# Designing a nanobody against NATD1

The target is the protein NATD1 from Rhagoletis.

Target sequence: MLSRFYGLAITKIHPTMRMFCVNGSTKLHVQHSLDENQFFVDVGPLRAHLDYEKEGRRMRIVHTEVPSAIEGRGLGKFLAKEALEYAAKNDLNLKVDCEFVQHYINKYEPKYIKLMSE

Starting nanobody, numbered sequentially like the target: QVQLQESGGGLVQAGGSLRLSCAASGTSVSIFETGWYRQAPGKERELVASILSNGRTRYADSVKGRFTISRDNAKNTVYLQMNSLKPEDTAVYYCAVDRLSAGDDIYLDKYWGQGTQVTVSS

Modelled complex:
């Protein structure tokens, strides 16, 4: 039985994770909507999101938005990480038209530059 | 850092009313889920009422129609209006608020106030 504290977070945790709530903390996950070409994290009514366009094997990261009320907490980095891992796992040709993600790659994850060979 | 200060508890006759307040700092009651919990001696802490960021409210069945949760975003404060109080409502009432934290993973951490005693005499 899921507690009310776990309703949003636990139902989205991978099956291999143990379902613990330690001291009332709830783990959130970046979600991926294939229908909307969007990676996102919902925090109540607010959505931090990364938008992309995809045609065949080409993926273009267009925009990352973190609402000001929840910015400065690293959510943009989690969004970028998930989008880049998706591109790498699916062997996509990546174009990054988002300054935040370009900075993230250059500073933290230069291994993804290989995907940007166009 | 998060700080929560509850006030408004006390002794009240059955059928009476009290209004609890929880003033928060270091987090936002307008963005994160905030709620009231209670713990009677020898019992587990239970949810009484919560208010979500979008304004939706939830209540324990035992308090529906008698208790109302609300908030004042300008004062960063959450209230619990308790009407038609019963001796079974006697408990320490705790305010709890979520705060977003991110390190290796993303969490909503729950922070608790010190509690305020509500005693309902028969």
């Amino acid at each position: 039985m899921l507690s009310r504290f776990y309703g949003l977070a636990i139902t989205k945790i991978h099956p291999t994770m143990r379902m613990f709530c330690v001291n009332g903390s709830t783990k959130l996950h970046v979600q991926h909507s294939l229908d909307e070409n969007q990676f996102f994290v919902d925090v109540g009514p607010l959505r931090a999101h990364l938008d992309y366009e995809k045609e065949g094997r080409r993926m273009r990261i267009v925009h990352t938005e973190v609402p000001s009320a929840i910015e400065g907490r690293g959510l943009g980095k989690f969004l970028a990480k998930e989008a880049l891992e998706y591109a790498a796992k699916n062997d996509l040709n990546l174009k990054v038209d988002c300054e935040f993600v370009q900075h993230y790659i250059n500073k933290y994850e230069p291994k993804y530059i290989k995907l940007m060979s166009e | 850092q998060v700080q929560l200060q509850e006030s408004g508890g006390g002794l009240v006759q059955a059928g009476g009313s009290l209004r609890l307040s929880c003033a928060a700092s270091g987090t936002s009651v307008s963005i994160f889920e905030t709620g009231w919990y209670r713990q009677a001696p020898g019992k587990e802490r239970e949810l009484v009422a919560s208010i979500l960021s979008n304004g939706r409210t939830r209540y324990a069945d035992s308090v529906k129609g008698r208790f109302t949760i609300s908030r004042d975003n300008a004062k960063n404060t959450v209230y619990l209006q308790m009407n038609s109080l019963k001796p079974e409502d006697t408990a320490v009432y705790y305010c709890a608020v979520d705060r977003l934290s991110a390190g290796d993973d993303i969490y909503l951490d729950k922070y608790w106030g010190q509690g305020t005693q509500v005693t309902v005499s028969s």

All structures and outcomes here are computed predictions, untested by experiment.

## The CDR3 loop

Q: Does L100Y outperform the parent, our starting nanobody, at binding?

A: No, it is predicted to underperform. In the parent, Leu100 rests against the target's Ile70, Arg73 and Leu75. With tyrosine, no reliable binding pose emerges, perhaps because its large polar ring fits this mostly greasy patch poorly.

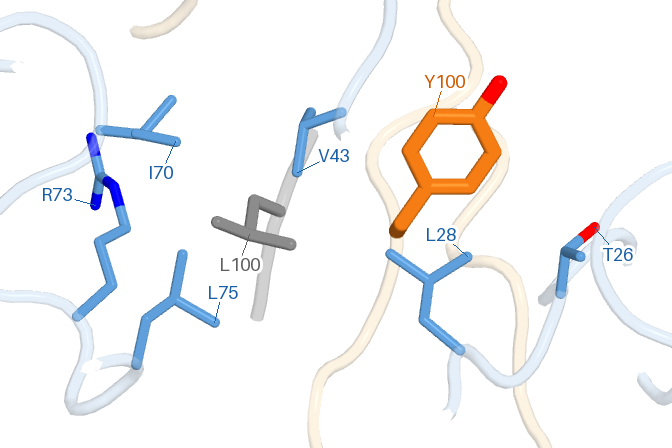
L100Y overlaid on the parent's pose near Ile70, Arg73 and Leu75, with the old side chain gray, the new one orange and target residues blue. Dashes in these pictures mark polar contacts in a single prediction; the text goes by what most predictions agree on, which may be fewer bonds.

Q: Is L108Y worth synthesizing for tighter binding?

A: No, it is expected to bind worse. Leu108 makes a backbone-to-backbone hydrogen bond with the target's Thr26 and leans on its Leu28. The variant has no dependable pose, although tyrosine offers the same backbone groups, which points to side-chain fit.

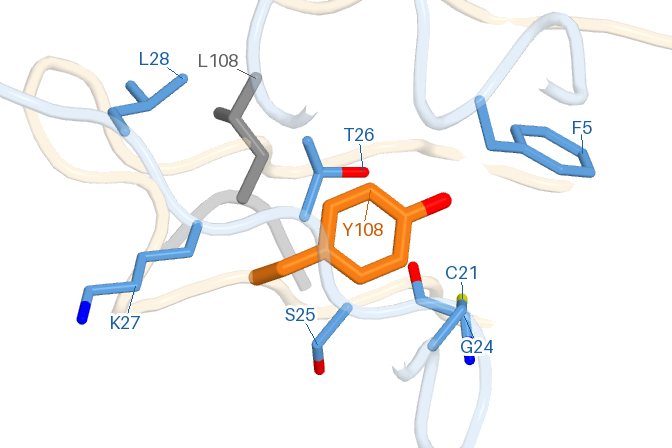
L108Y overlaid on the parent's pose near the target's Thr26 and Leu28.

Q: Does L108S impair binding?

A: Yes, predicted binding suffers, and the complex becomes uncertain. Serine is small and polar, so it probably cannot replace leucine's hydrophobic contact with the target's Leu28.

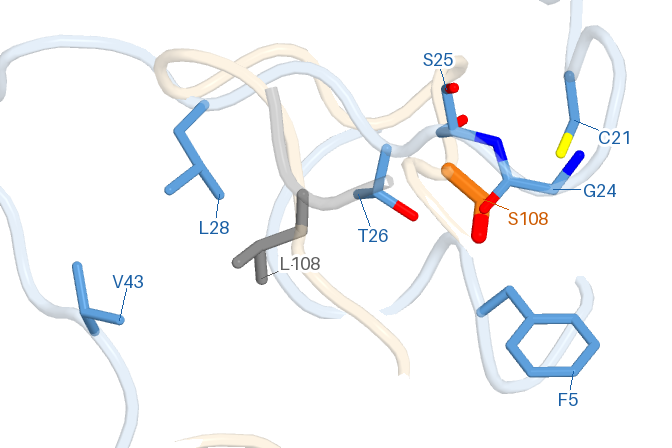
L108S overlaid on the parent's pose beside the target's Thr26 and Leu28.

Q: Does D104L bind better than the parent?

A: No, it is modelled as weaker, with no convincing placement on the target. Asp104 only grazes the target's Phe78, so its contacts do not explain the loss.

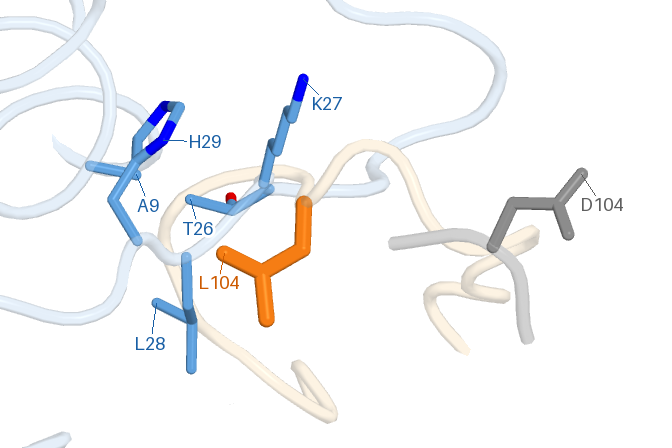
D104L overlaid on the parent's pose near the target's Lys27, Leu28 and His29.

Q: Is I106D worth making for tighter binding?

A: No, the prediction is worse. Ile106 hydrogen-bonds backbone to backbone with the target's Leu28 and nestles among its Leu28, Leu75 and Phe78. Aspartate leaves the pose unresolved, plausibly because burying a charge among hydrophobic side chains is costly.

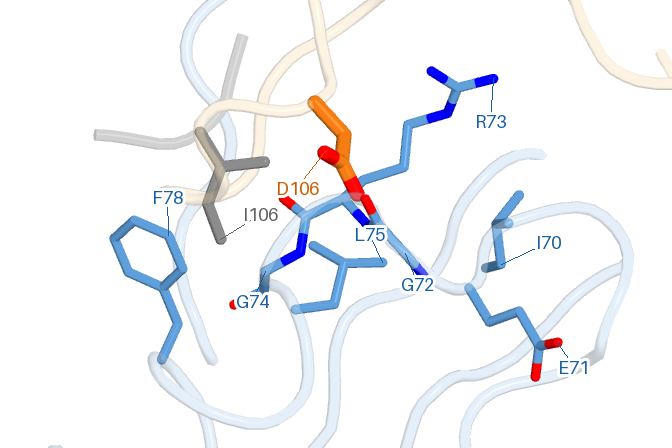
I106D overlaid on the parent's pose near the target's Leu75 and Phe78.

Q: Does L108M harm binding?

A: Yes, computed binding is impaired and the pose is unreliable. Methionine is hydrophobic but unbranched and flexible, so the contact with the target's Leu28 may depend on leucine's shape.

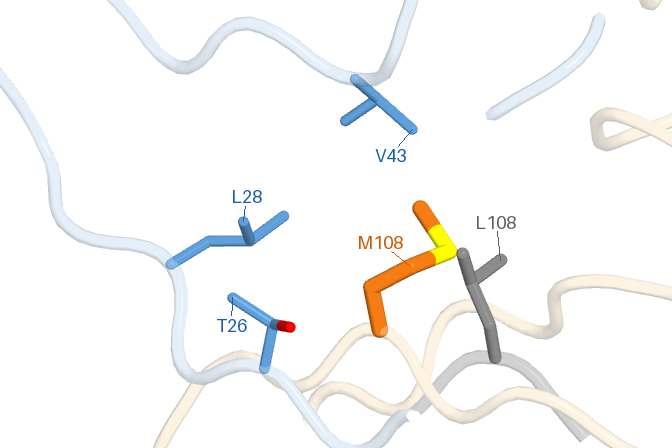
L108M with the target's Thr26, Leu28 and Val43.

Q: Does L108F outperform the parent?

A: No, it is predicted to fall short, again without a trustworthy pose. Phenylalanine lacks tyrosine's hydroxyl yet fares worse than leucine too. Together, the replacements here suggest a space beside the target's Leu28 that is selective for size and shape.

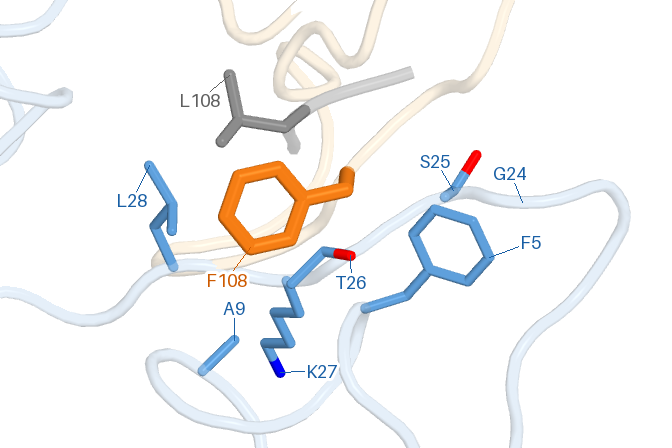
L108F overlaid on the parent's pose near the target's Phe5, Thr26 and Leu28.

Q: Is L100P worth synthesizing for tighter binding?

A: No, it is expected to bind worse, and no clear pose is found. Proline restricts the backbone and probably cannot match leucine's reach toward the target's Ile70, Arg73 and Leu75.

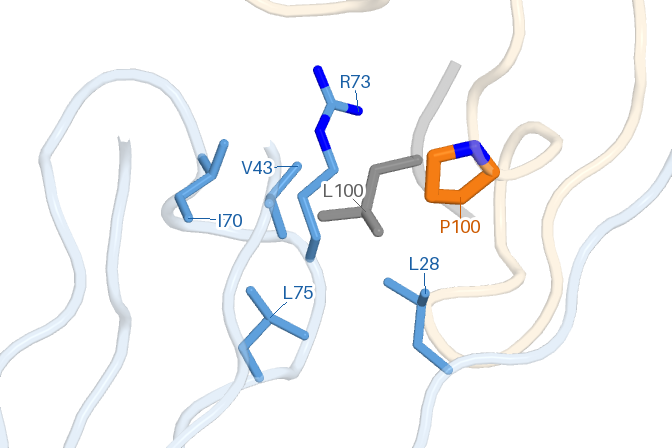
L100P overlaid on the parent's pose near the target's Ile70, Arg73 and Leu75.

## CDR1

Q: Does E33F impair binding?

A: No, it improves predicted binding and becomes the parent. Neither Glu33 nor Phe33 touches the target consistently, and the gains appear in CDR2. The binder's Leu52 now meets the target's Ala69, Ser53 hydrogen-bonds to that alanine's backbone, and Asn54 hydrogen-bonds to the target's Ser68. The effect looks indirect, perhaps through how the loops are supported.

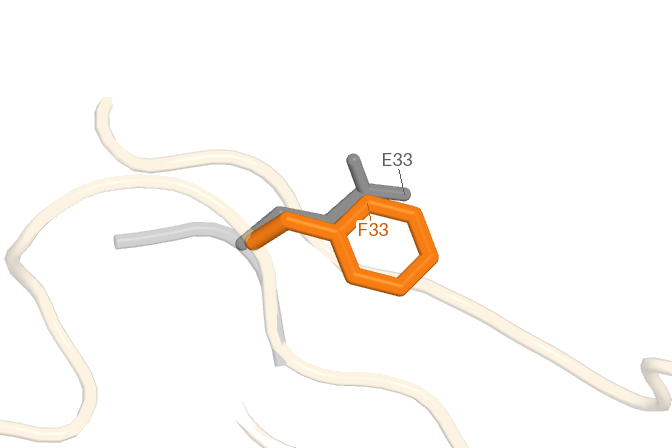
E33F with the old binder overlaid on the new pose, and no target residue near enough to draw.

## CDR3 along the target's helix and strands

Q: Does A102V outperform the parent?

A: Yes, it is predicted to bind better and is carried forward with E33F. Ala102 touches only the target's Phe78, while valine also reaches Arg73 and Leu75. Its extra methyl groups probably fill spare room at the start of the helix. Elsewhere, the binder's Gln114 gains contact with the target's Phe20.

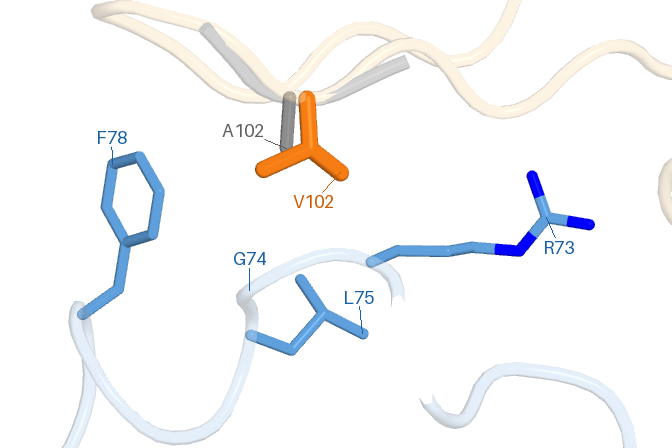
A102V with the target's Arg73, Leu75 and Phe78.

Q: Is L100N worth making for tighter binding?

A: No, it is expected to bind far worse. In this parent, Leu100 touches the target's Val43, Ile70 and Arg73, and hydrogen-bonds to Arg73 through its backbone. Asparagine is similar in size but polar, and yields no credible pose. With tyrosine and proline also losing, the site seems to need both leucine's shape and its hydrophobicity.

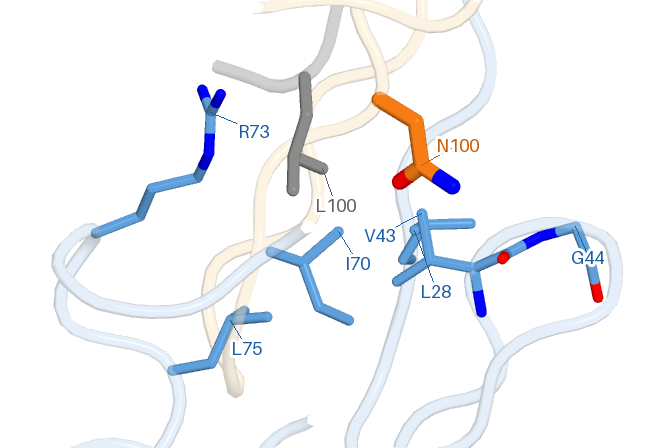
L100N overlaid on the parent's pose near the target's Val43, Ile70 and Arg73.

Q: Does V102R impair binding?

A: Yes, modelled binding weakens. Arginine keeps valine's contact with the target's Arg73 but gives up Leu75 and Phe78. The binder's Leu100, Ile106 and Gln114 also lose the target's Val43, Val41 and Phe20, respectively. A long, positive side chain seems ill suited to a greasy spot bordered by another arginine.

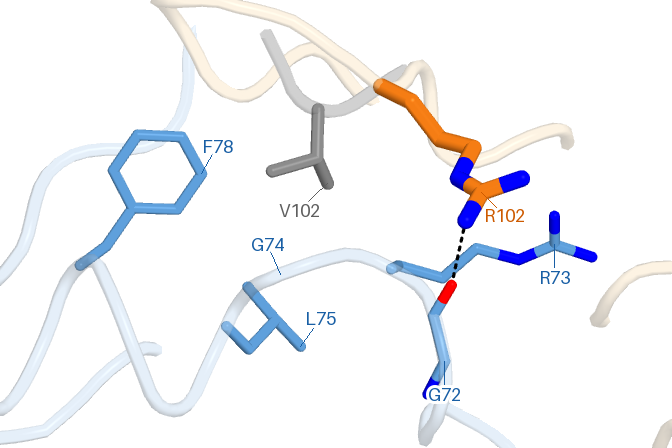
V102R with the target's Arg73, Leu75 and Phe78.

Q: Does G103I bind better than the parent?

A: No, it is predicted to bind far worse, with no settled pose. Gly103 merely brushes the target's Phe78, so lost contact explains little. The loop may need a backbone bend that glycine allows and isoleucine resists.

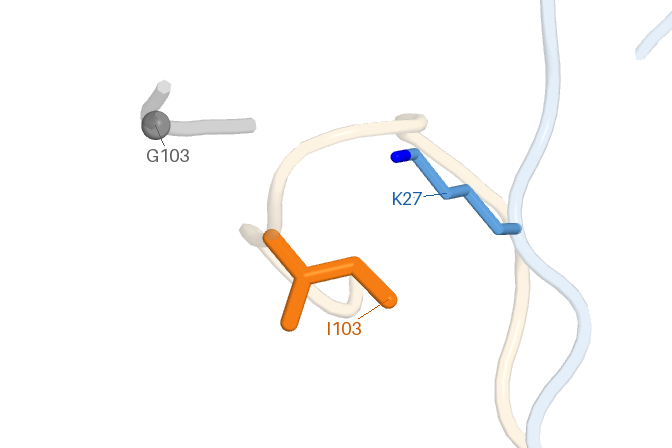
G103I overlaid on the parent's pose near the target's Lys27.

Q: Is Y107R worth synthesizing for tighter binding?

A: No, the prediction is worse. Tyr107 lies against the target's Lys27, whereas arginine finds no lasting contact and the nanobody binds in a different pose. An aromatic ring can cradle a lysine side chain, while another positive charge probably repels it.

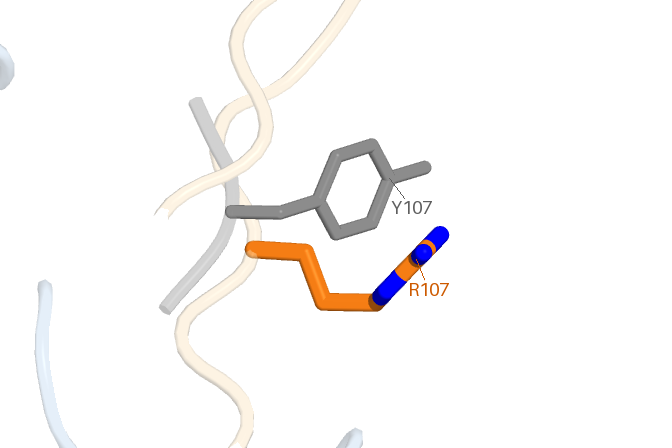
Y107R with the old binder overlaid on the new pose, and no target residue within drawing range.

Q: Does D104L impair binding now that the parent carries E33F/A102V?

A: No, predicted binding is about the same, and the parent stays. Both aspartate and leucine only skim the target's Phe78. The same replacement hurt the starting nanobody, so its effect appears to depend on the surrounding sequence.

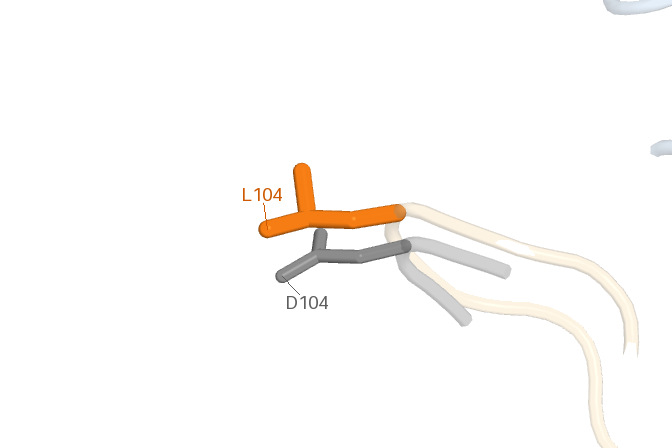
D104L, with no target residue close enough to draw.

Q: Does I106F outperform the parent?

A: No, it is computed to underperform. Phenylalanine keeps isoleucine's backbone bond and its contacts with the target's Leu28, Val41, Leu75 and Phe78, and adds His29 and Val30. The binder's Tyr107 also gains the target's Thr26. However, the binder's Leu100 trades the target's Val43 and Ile70 for Leu75, which Val102 loses. The bigger ring seems to gain contacts by displacing its neighbors.

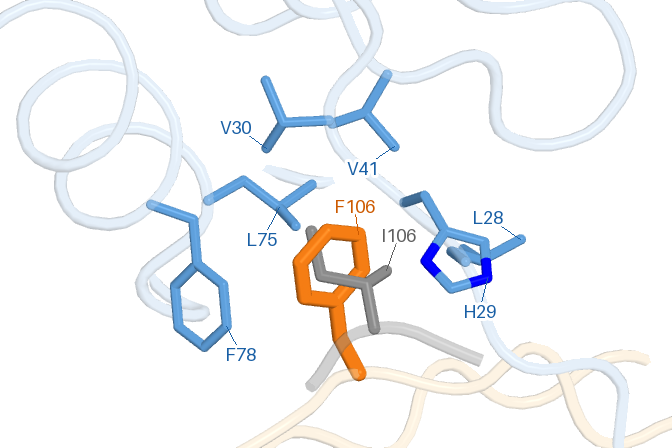
I106F with the target's Leu28, His29, Val30, Val41, Leu75 and Phe78.

Q: Is D105Y worth making for tighter binding?

A: Probably not, as predicted binding looks unchanged, and the parent stays. Asp105 both touches the target's Lys27 and forms a salt bridge with it. Tyrosine keeps only the touch, suggesting that the bridge is dispensable or that the ring compensates.

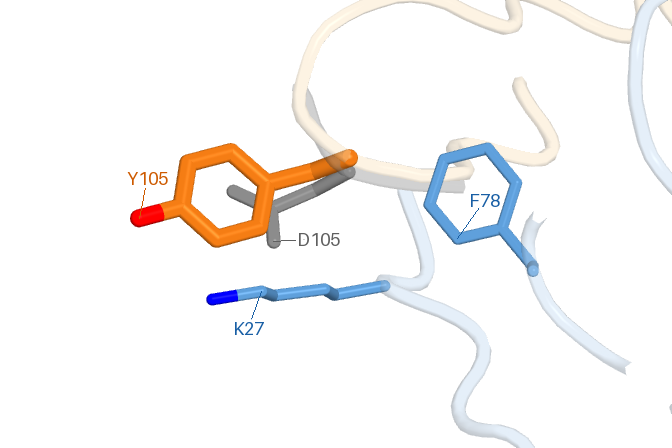
D105Y with the target's Lys27 and Phe78.

## The end of CDR3

Q: Does K110I impair binding?

A: No, it improves predicted binding and joins E33F/A102V in the parent. Isoleucine retains lysine's backbone bond with the target's Gly24 and adds contact with its Arg4. Removing a positive charge near that arginine probably helps.

The pose also shifts. The binder's Tyr37 reaches the target's Phe5, and Leu100 takes over the target's Leu75 from Val102. The binder's Ser30 replaces Ile31 in a backbone hydrogen bond to the target's Arg73, and Gln114 leaves the target's Phe20.

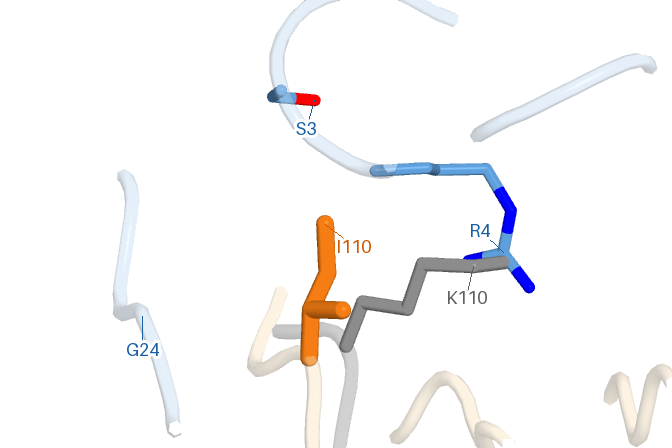
K110I with the target's Ser3, Arg4 and Gly24.

## CDR2

Q: Does S53R outperform the parent?

A: No, it is predicted to bind far worse. Ser53 hydrogen-bonds to the backbone of the target's Ala69. Arginine loses that bond and sits near the target's Arg73, where like charges probably repel. The pose shifts, and the binder's Ser30 loses its bond to Arg73.

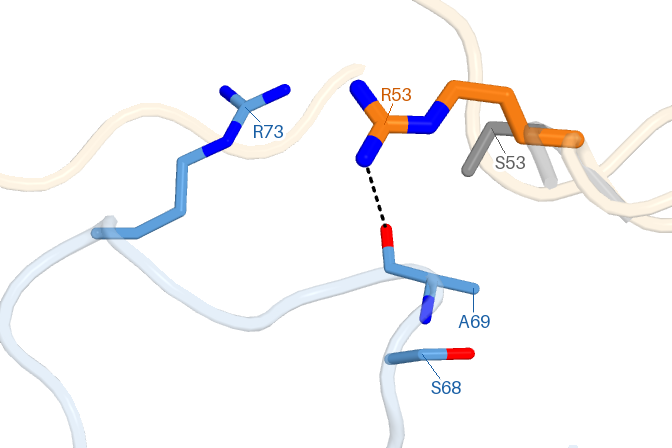
S53R with the target's Ser68, Ala69 and Arg73.

## What NATD1 wants from a binder

The best design is E33F/A102V/K110I. It is predicted to bind far better than the starting nanobody, with moderate confidence in its interface.

Final sequence: QVQLQESGGGLVQAGGSLRLSCAASGTSVSIFFTGWYRQAPGKERELVASILSNGRTRYADSVKGRFTISRDNAKNTVYLQMNSLKPEDTAVYYCAVDRLSVGDDIYLDIYWGQGTQVTVSS

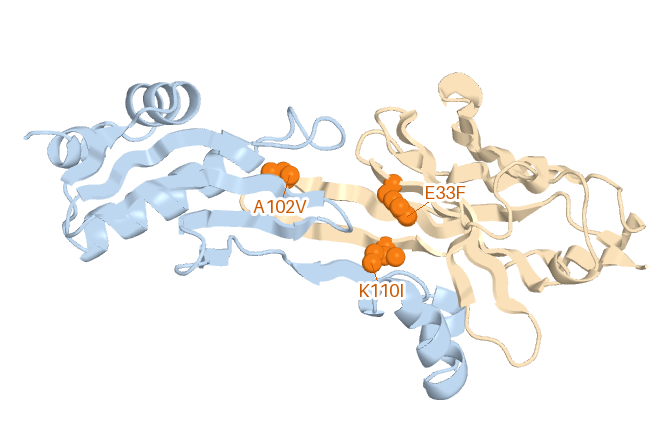
The final complex, with the target pale blue, the nanobody pale orange and the replaced side chains as orange spheres.

The predictions favor a CDR3 whose backbone pairs, at positions 106, 108 and 110, with the target's Leu28, Thr26 and Gly24. They favor branched aliphatic side chains over the hydrophobic surface formed by the target's Leu28, Val41, Val43, Ile70, Leu75 and Phe78: the binder's Leu100, Val102, Ile106 and Leu108. Aromatic replacements at 100, 106 and 108 all lower predicted binding, as do the polar or charged ones tried in this cluster.

Around that core, they favor glycine at binder position 103, tyrosine at 107 against the target's Lys27, and isoleucine at 110 beside the target's Arg4, which also forms a salt bridge with the binder's Asp98. The small, hydrogen-bonding Ser53 suits the target's Ala69 loop, and Phe33 appears to help indirectly. Positions 104 and 105 look more tolerant, though 104 only in the improved parent.

Above all, the predictions favor avoiding bulk that crowds the core, and keeping positive side chains away from the target's Arg4, Lys27 and Arg73.